The starting design was a 64-residue minibinder against spermidine N(1)-acetyltransferase from Janthinobacterium.

Target sequence: MPDLDRIQLHPPASADLPALLAFELDNRAYFESWVTARAPSYYTAEAVAAAIERARHEREHDHAHQYLAKLDGQIIGRVNLTGVARPYFNKATLGYRIGEQFGGRGYATRIVALLLDEAFGALDLWRLEATARPQNLGSIAVMRRNGFHQYGRSEQAMRFQDAWSDLLYFERRNGTAPG

Starting design: DRYEEYEFYFKIYRPLLEKAGEEDPKLKKIVELIKKNGPSAFAEFSEEEFRLLLQFYREHSFYQ

This is the structural model for those sequences.
């Protein structure tokens, strides 16, 4: 797939605001079917601008690293590292989302692979964690294709919509570290 | 200082918080306490007040 080689990760910037808001609005219902909803007031230029500034601040302080995934300049998804904990754990939590129209094309797998390059390269992290509900077979497959393995399951771990849902726990270590 | 990060978030989210406080008295109280007392307001927050503020920040971020 030649378009996979053209996917790039970029930190969110102020110039991204109109396209990012449109992306979030276009995919709102789709994302809410899989993950916890954001506040309705998030879907405004002001709230997205605040989120961009927060992302810049968190990156500067090494607390979290947010990225837009772009194909030929078009936003196709987001990927992030949150909860950065150094030096003892040297770990972060990986999250991602892909726009509905870009599903089933290997893009999510590629986006996570690109983030792993950042995480284990320039960011020099040792271990990444990720979670998924058992029903999210797509996310589970993306994690496993990227070398994560499941290390746990917490029954009724989170409220999702009108029910309590189990949560699966995945991890991957830096494959080049001597141990 | 453990409250330094909360103060930064208040600065960037303040207009959204003030608007939300027009319809939520608990958020309005939180906003007024931070405006009046600065970082020392956080030492006086109840568990519920902290939970509401942190939830607000989470729901208006790129988190997840």
């Amino acid at each position: 797939m030649p378009d996979l080689d053209r996917i790039q990760l970029h930190p969110p910037a102020s110039a991204d605001l109109p396209a990012l808001l449109a992306f979030e609005l276009d995919n709102r219902a789709y994302f809410e079917s899989w993950v916890t909803a954001r506040a309705p007031s998030y879907y405004t230029a002001e709230a997205v601008a605040a989120a961009i500034e927060r992302a810049r601040h968190e990156r500067e302080h090494d607390h979290a690293h947010q990225y837009l995934a772009k194909l030929d300049g078009q936003i196709i998804g987001r990927v992030n590292l949150t909860g950065v904990a150094r030096p003892y754990f040297n770990k972060a939590t990986l999250g991602y989302r892909i726009g509905e129209q870009f599903g089933g094309r290997g893009y999510a797998t590629r986006i996570v692979a690109l983030l792993l390059d950042e995480a284990f390269g320039a960011l020099d992290l040792w271990r990444l964690e990720a979670t998924a509900r058992p029903q999210n077979l797509g996310s589970i497959a993306v994690m496993r294709r990227n070398g994560f393995h499941q290390y746990g399951r917490s029954e009724q771990a989170m409220r999702f919509q009108d029910a309590w849902s189990d949560l699966l726990y995945f991890e991957r270590r830096n494959g080049t570290a001597p141990g | 200082d453990r409250y330094e990060e909360y103060e930064f978030y208040f600065k960037i989210y303040r207009p959204l918080l003030e608007k939300a406080g027009e319809e939520d008295p608990k958020l309005k109280k939180i906003v007024e306490l931070i405006k009046k007392n600065g970082p020392s307001a956080f030492a006086e927050f109840s568990e519920e007040e902290f939970r509401l503020l942190l939830q607000f920040y989470r729901e208006h971020s790129f988190y997840q």

The binder's first helix lay along the target helix running through Glu46, Ala50, Arg54 and His57. Its fourth helix met the target near Ser41, and its C-terminal loop placed Phe62 in a largely hydrophobic pocket while hydrogen bonding through the backbone to the target's Arg38, Arg78 and Arg97. All structures and binding effects described here are computed, and only experiments could confirm them. Each design was compared with its parent, the best design up to that point.

The first mutation, p.Ser61Lys, replaced a loop serine that rested against target Arg54 and made a backbone hydrogen bond to Arg38. It was predicted to weaken binding greatly, and no reliable pose emerged. A long, positive side chain probably fitted poorly so close to two arginines.

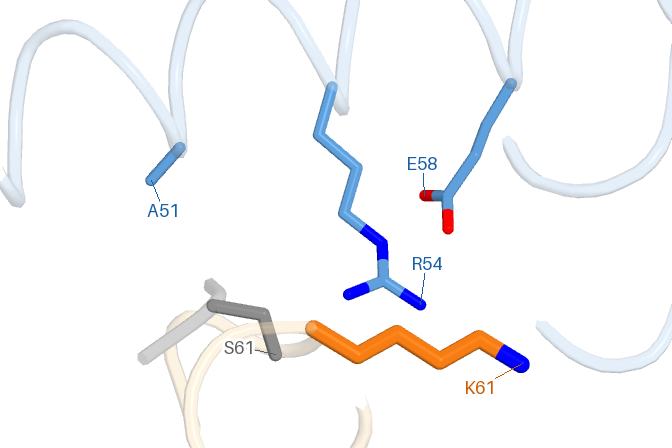
The site of p.Ser61Lys, with the old side chain gray, the new one orange, and target Ala51, Arg54 and Glu58 blue. Dashes in these pictures mark polar contacts in a single prediction; the description keeps to bonds found in a majority of the models.

In p.Tyr13Gln, the first helix gave up a ring lying on target Ala50 and Arg54. Predicted binding weakened sharply, leaving the binder's position uncertain. Glutamine presumably could not replace the broad face that tyrosine offered to the alanine methyl and the arginine stem.

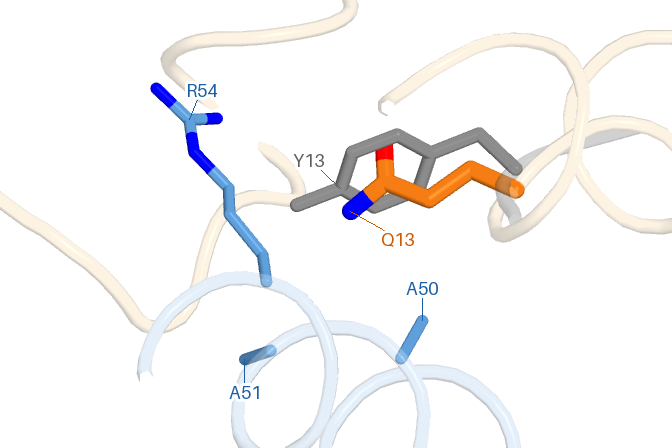
The p.Tyr13Gln variant laid onto the parent's pose, beside target Ala50, Ala51 and Arg54.

The design p.Leu16Ala/p.Gln64Asn shortened a leucine touching target Glu46 and Ala47 and a terminal glutamine whose backbone bonded to Arg38 and Arg97. It was predicted to strengthen binding and became the parent. Ala16 kept both contacts, whereas Asn64 only grazed the target. Binder Pro15 now met Glu46, Ile12 shifted from Arg54 to Ala50 and Glu53, and Tyr9 lost its hydrogen bond to Glu58. The smaller alanine may have let the helix settle differently, though neither mutation was tested alone.

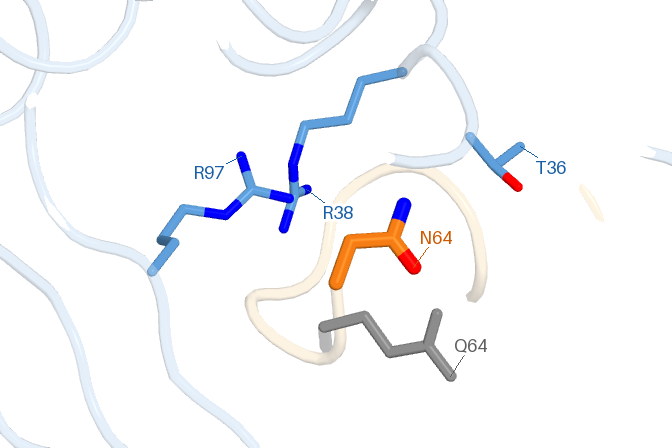
The p.Gln64Asn mutation with target Thr36, Arg38 and Arg97.

Next, p.Phe8Tyr/p.Lys19Leu/p.His60Tyr altered residues that touched, respectively, target His57, Glu46, and Ser41 with Tyr42. The combination was predicted to weaken binding severely and gave no dependable pose. Losing the lysine's charge near Glu46 or the histidine's hydrogen bond to Ser41 could each have contributed.

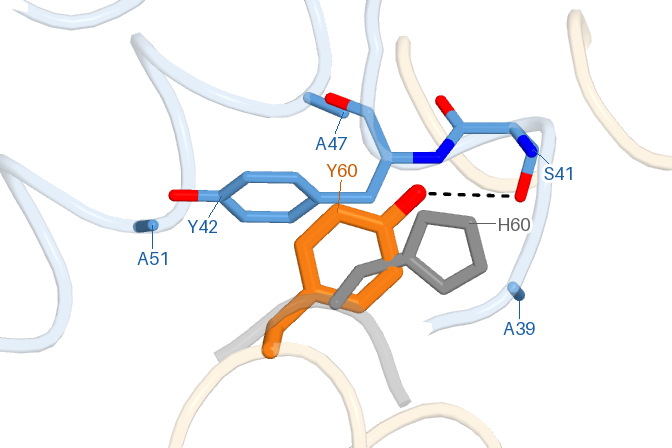
The p.His60Tyr mutation among target Ala39, Ser41 and Tyr42.

The mutation p.Ala16Lys lengthened the side chain facing target Glu46 and Ala47. A large weakening of binding was predicted, with no credible placement of the binder. Although a glutamate lay nearby, the space between the helices was probably too tight for a long, charged residue.

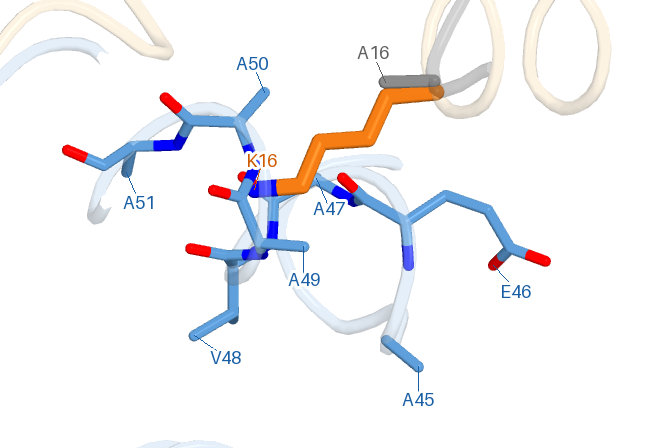
The p.Ala16Lys variant laid onto the parent's pose, opposite target Glu46, Ala47 and Ala50.

In p.Phe8Tyr/p.Pro15Leu/p.Phe62Gln, the first two positions touched target His57 and Glu46, while Phe62 filled the pocket lined by Pro12, Leu20, Ala51, Ile52, Ala55, Gln66 and Arg78. This design was predicted to weaken binding greatly and could not be placed reliably. A polar amide in that pocket was a plausible cause, but the other mutations may have shared in it.

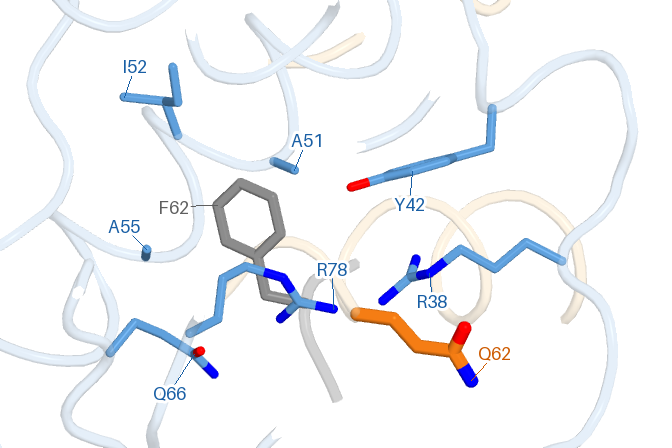
The variant containing p.Phe62Gln laid onto the parent's pose, with target Tyr42, Ala51, Ile52 and Arg78.

The mutation p.Glu59Asp trimmed an acid that only brushed target Arg38, Ala39 and Tyr42. Predicted binding was essentially unchanged, and the parent was retained. Asp59 remained marginal, and binder Ile12 exchanged Ala50 for Arg54. With the charge conserved at so peripheral a position, length apparently mattered little.

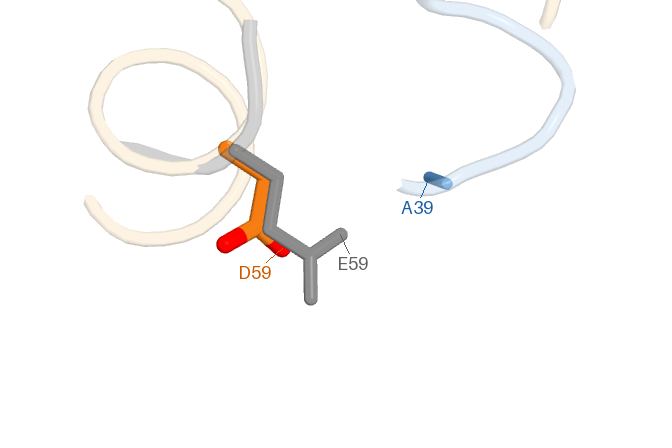
The p.Glu59Asp mutation beside target Ala39.

The pair p.Arg58Lys/p.Ser61Asp changed an arginine in faint contact with target Arg54 and the serine lying against that same residue. Binding was predicted to weaken markedly, and no trustworthy pose was found. Aspartate may have suited the serine's niche poorly, although this design could not separate the two effects.

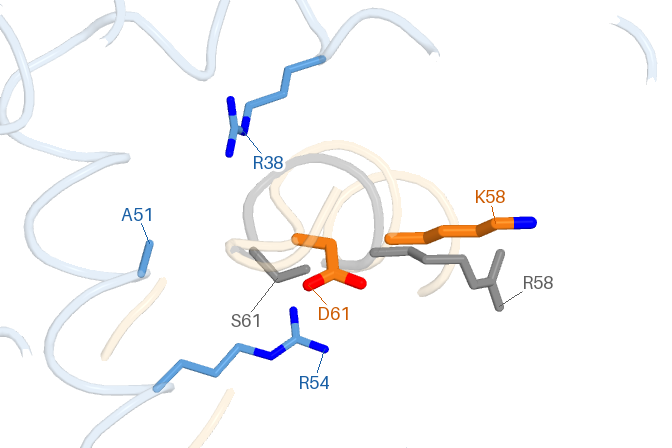
The mutations p.Arg58Lys/p.Ser61Asp with target Arg38, Ala51 and Arg54.

With p.Tyr63Asp, an acid replaced a loop tyrosine that by then scarcely reached target Arg38. The mutation was predicted to strengthen binding and was carried forward. Asp63 hydrogen bonded to Gln66, touched Thr82 and made a backbone bond to Arg38, while binder Ile12 moved from Ala50 to Arg54. The new polar contacts seemed to outweigh the like charge of nearby target Glu58.

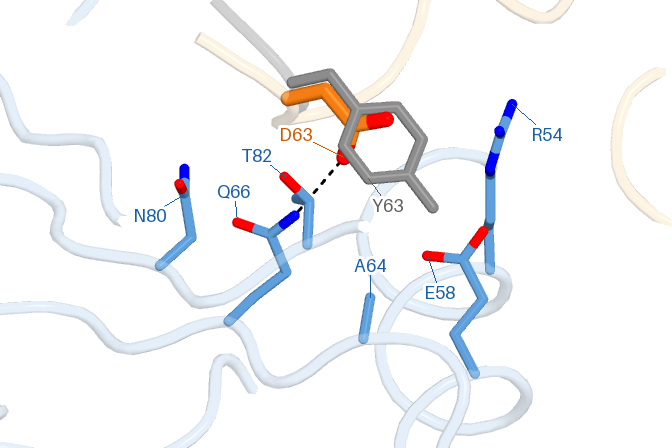
The p.Tyr63Asp mutation with target Arg54, Glu58, Gln66 and Thr82.

The mutation p.Ile12Val removed one carbon from a side chain resting on target Glu53 and Arg54. It left predicted binding about the same and was not kept. Val12 touched Ala50 and Glu53, and binder Tyr13 gained a hydrogen bond to Arg54. Either branched hydrophobic residue evidently could cover this patch.

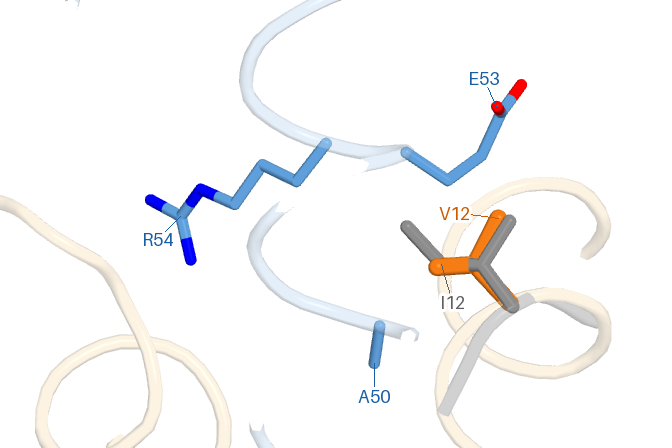
The p.Ile12Val mutation facing target Ala50, Glu53 and Arg54.

The design p.Tyr57Glu/p.His60Tyr/p.Phe62Asp replaced a tyrosine whose backbone bonded to target Arg54, the histidine bonded to Ser41 and Tyr42, and the pocket phenylalanine. It was predicted to weaken binding drastically, with no convincing pose. Burying a carboxylate among nonpolar residues is usually costly, though the loss could not be assigned to position 62 alone.

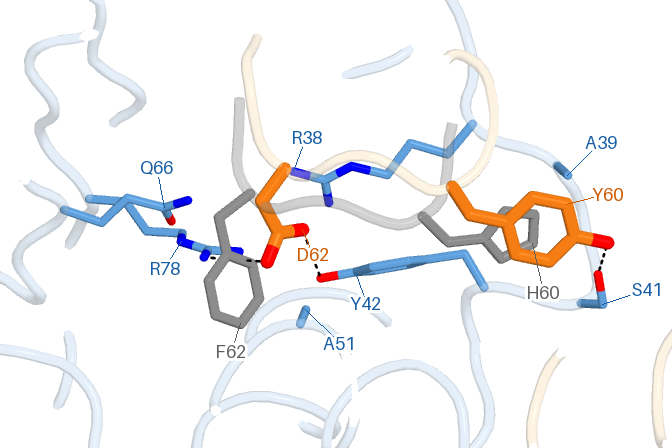
The mutations p.His60Tyr/p.Phe62Asp with target Ser41, Tyr42, Ala51 and Arg78.

In p.Phe8Tyr/p.Tyr13Ala/p.Asn64Tyr, the original residues touched target His57, lay over Ala50 and Arg54, and made a backbone bond to Arg97, respectively. Predicted binding weakened greatly. Tyr8 added a hydrogen bond to Glu53 and Tyr64 spread over Thr36, Ala37 and Arg38, but Ala13 hardly reached Ala50. Binder Ser61 also lost Arg54, and Phe62 lost Tyr42 and its backbone bond to Asn80. Removal of the ring at position 13 was a likely contributor, consistent with the earlier glutamine variant.

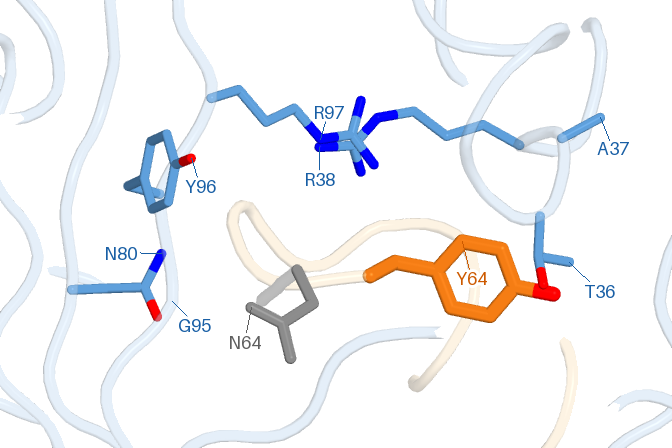
The p.Asn64Tyr mutation with target Thr36, Ala37, Arg38 and Arg97.

The design p.Tyr9Leu/p.Phe62Leu/p.Asn64Val introduced aliphatic residues at a contact with target Arg54, in the pocket, and at the terminus bonded to Arg97. It was predicted to strengthen binding and became the new parent. Leu9 still leaned on Arg54, and Leu62 met Pro12, Leu20, Ala51, Gln66 and Arg78, keeping the backbone bond to Arg78. Val64 traded the terminal hydrogen bond for packing against the strand formed by Gly95, Tyr96 and Arg97. That added nonpolar contact may have helped, but the gain belonged to the three together.

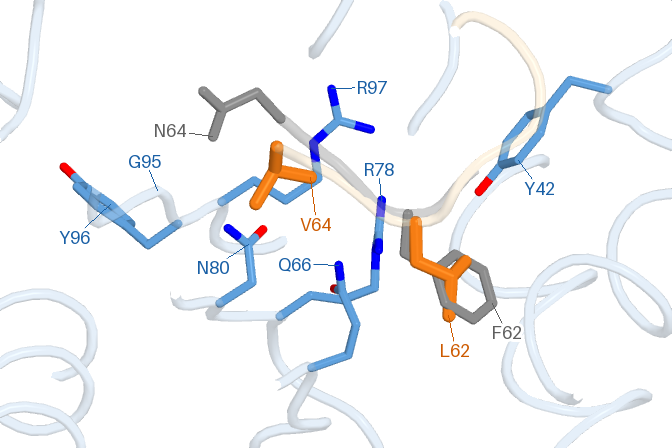
The mutations p.Phe62Leu/p.Asn64Val with target Gln66, Arg78, Gly95, Tyr96 and Arg97.

Then p.Leu9Arg/p.Phe56Met changed the leucine on target Arg54 and a phenylalanine that just skimmed Ser41. A steep weakening of binding was predicted, and the pose became uncertain. Arg9 may have been repelled by Arg54, while the methionine could have disturbed the binder's own packing.

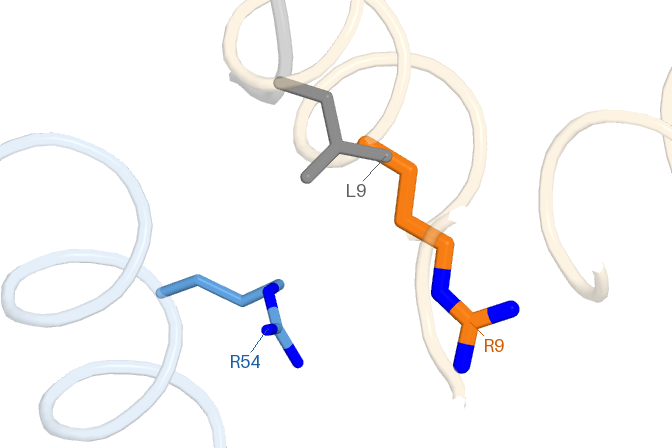
The p.Leu9Arg mutation next to target Arg54.

The single mutation p.Leu62Gln addressed the pocket residue touching target Pro12, Leu20, Ala51, Gln66 and Arg78. It was predicted to weaken binding greatly. Gln62 formed hydrogen bonds to Tyr42 and Arg78 but no longer contacted Pro12, Leu20 or Gln66, and binder Asp63 lost Thr82. The new bonds apparently could not repay the loss of hydrophobic burial.

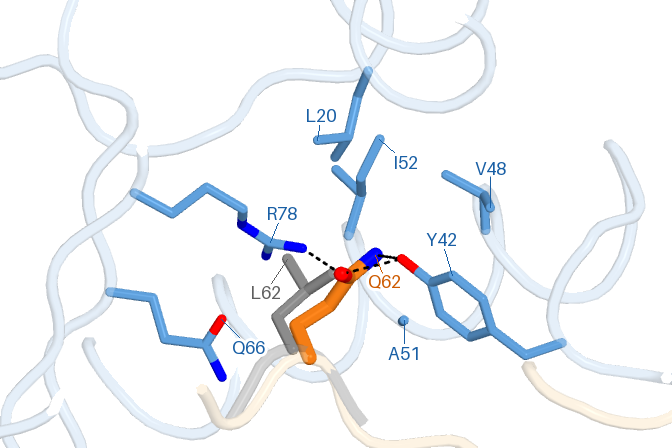
The p.Leu62Gln mutation with target Leu20, Tyr42, Ala51 and Arg78.

In p.Tyr13Trp/p.Ala16Arg, larger residues replaced the tyrosine covering target Ala50 and bonded to Arg54, and the alanine against Glu46 and Ala47. The pair was predicted to weaken binding severely, and no reliable complex resulted. Crowding between the helices was a reasonable explanation, echoing lysine at position 16; tryptophan's own effect remained unresolved.

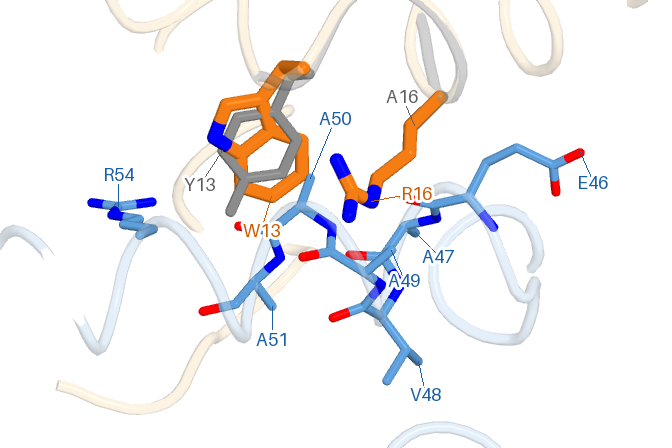
The p.Tyr13Trp/p.Ala16Arg variant laid onto the parent's pose, opposite target Glu46, Ala47, Ala50 and Arg54.

The design p.Leu9Gln/p.Ile12Val/p.Tyr57Gln altered three residues that contacted target Arg54, the last through its backbone. It was predicted to weaken binding. Both glutamines only grazed Arg54, and Val12 lay on Ala50 and Glu53 instead. Binder Lys19 lost Thr44, and His60 lost its bond to the Tyr42 backbone. Since valine alone had been neutral in an earlier parent, the glutamines were the likelier cause.

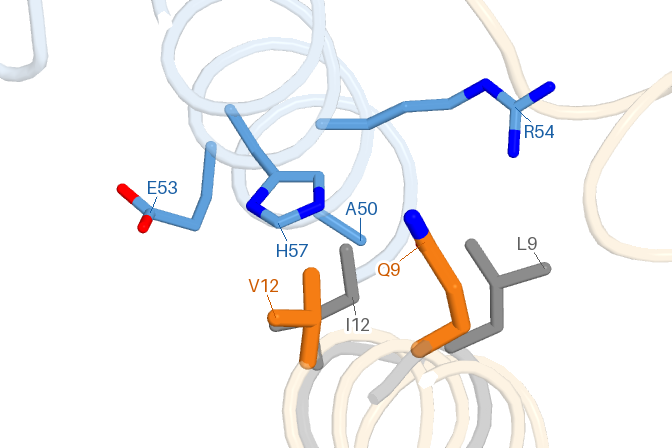
The mutations p.Leu9Gln/p.Ile12Val with target Ala50, Glu53, Arg54 and His57.

The mutation p.Ser61Asp, now on its own, replaced the serine that touched target Arg54 and bonded through its backbone to Arg38. Binding was predicted to weaken. Asp61 kept both contacts and formed a salt bridge with Arg54, and binder Leu62 gained Ile52, but the carboxylate lay close to target Glu58. Repulsion and the cost of shedding water may have outweighed the salt bridge.

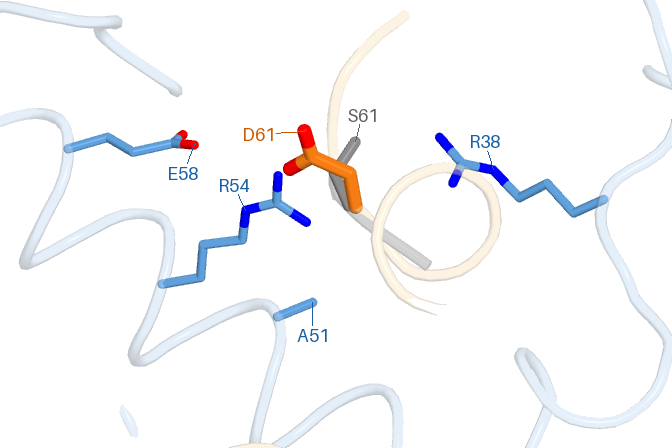
The p.Ser61Asp mutation with target Arg38, Arg54 and Glu58.

The best design overall was therefore the one carrying p.Tyr9Leu/p.Leu16Ala/p.Phe62Leu/p.Tyr63Asp/p.Gln64Val relative to the start. It had a confidently modelled interface and was predicted to bind far more strongly than the starting design.

Final design: DRYEEYEFLFKIYRPALEKAGEEDPKLKKIVELIKKNGPSAFAEFSEEEFRLLLQFYREHSLDV

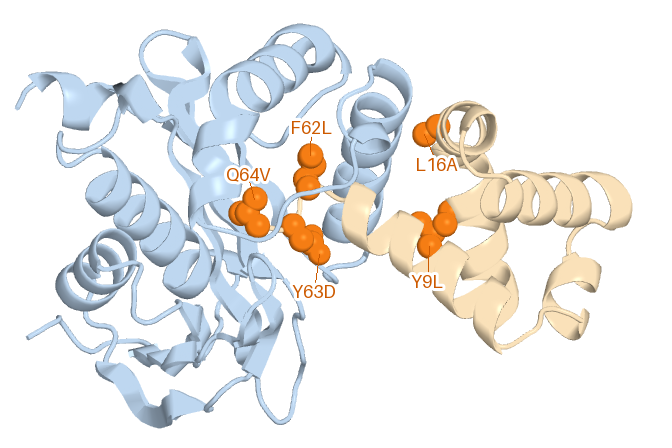
The final complex, with the target pale blue, the binder pale orange and side chains differing from the start as orange spheres.

The predictions favored a binder that gripped this target in two regions. Along the target helix, they favored tyrosine at binder position 13 over Ala50 and Arg54, nonpolar cover from positions 9 and 12, and a small residue at 16 facing Glu46 and Ala47. In the loop, they favored a small, neutral serine at 61, leucine or phenylalanine at 62 in the pocket, aspartate at 63 to bond with target Gln66, and valine at 64 against the strand. Binder Lys19 and His60 supplied polar contacts to Glu46 and Ser41, although their roles, like the benefits of Leu9, Ala16 and Val64, were never isolated. The changes to avoid were polar residues at 62, a charge of either sign at 61, long basic residues at 16 and loss of the ring at 13. New hydrogen bonds or salt bridges did not improve predicted binding when they came at the expense of hydrophobic packing or brought a charge into the serine's niche.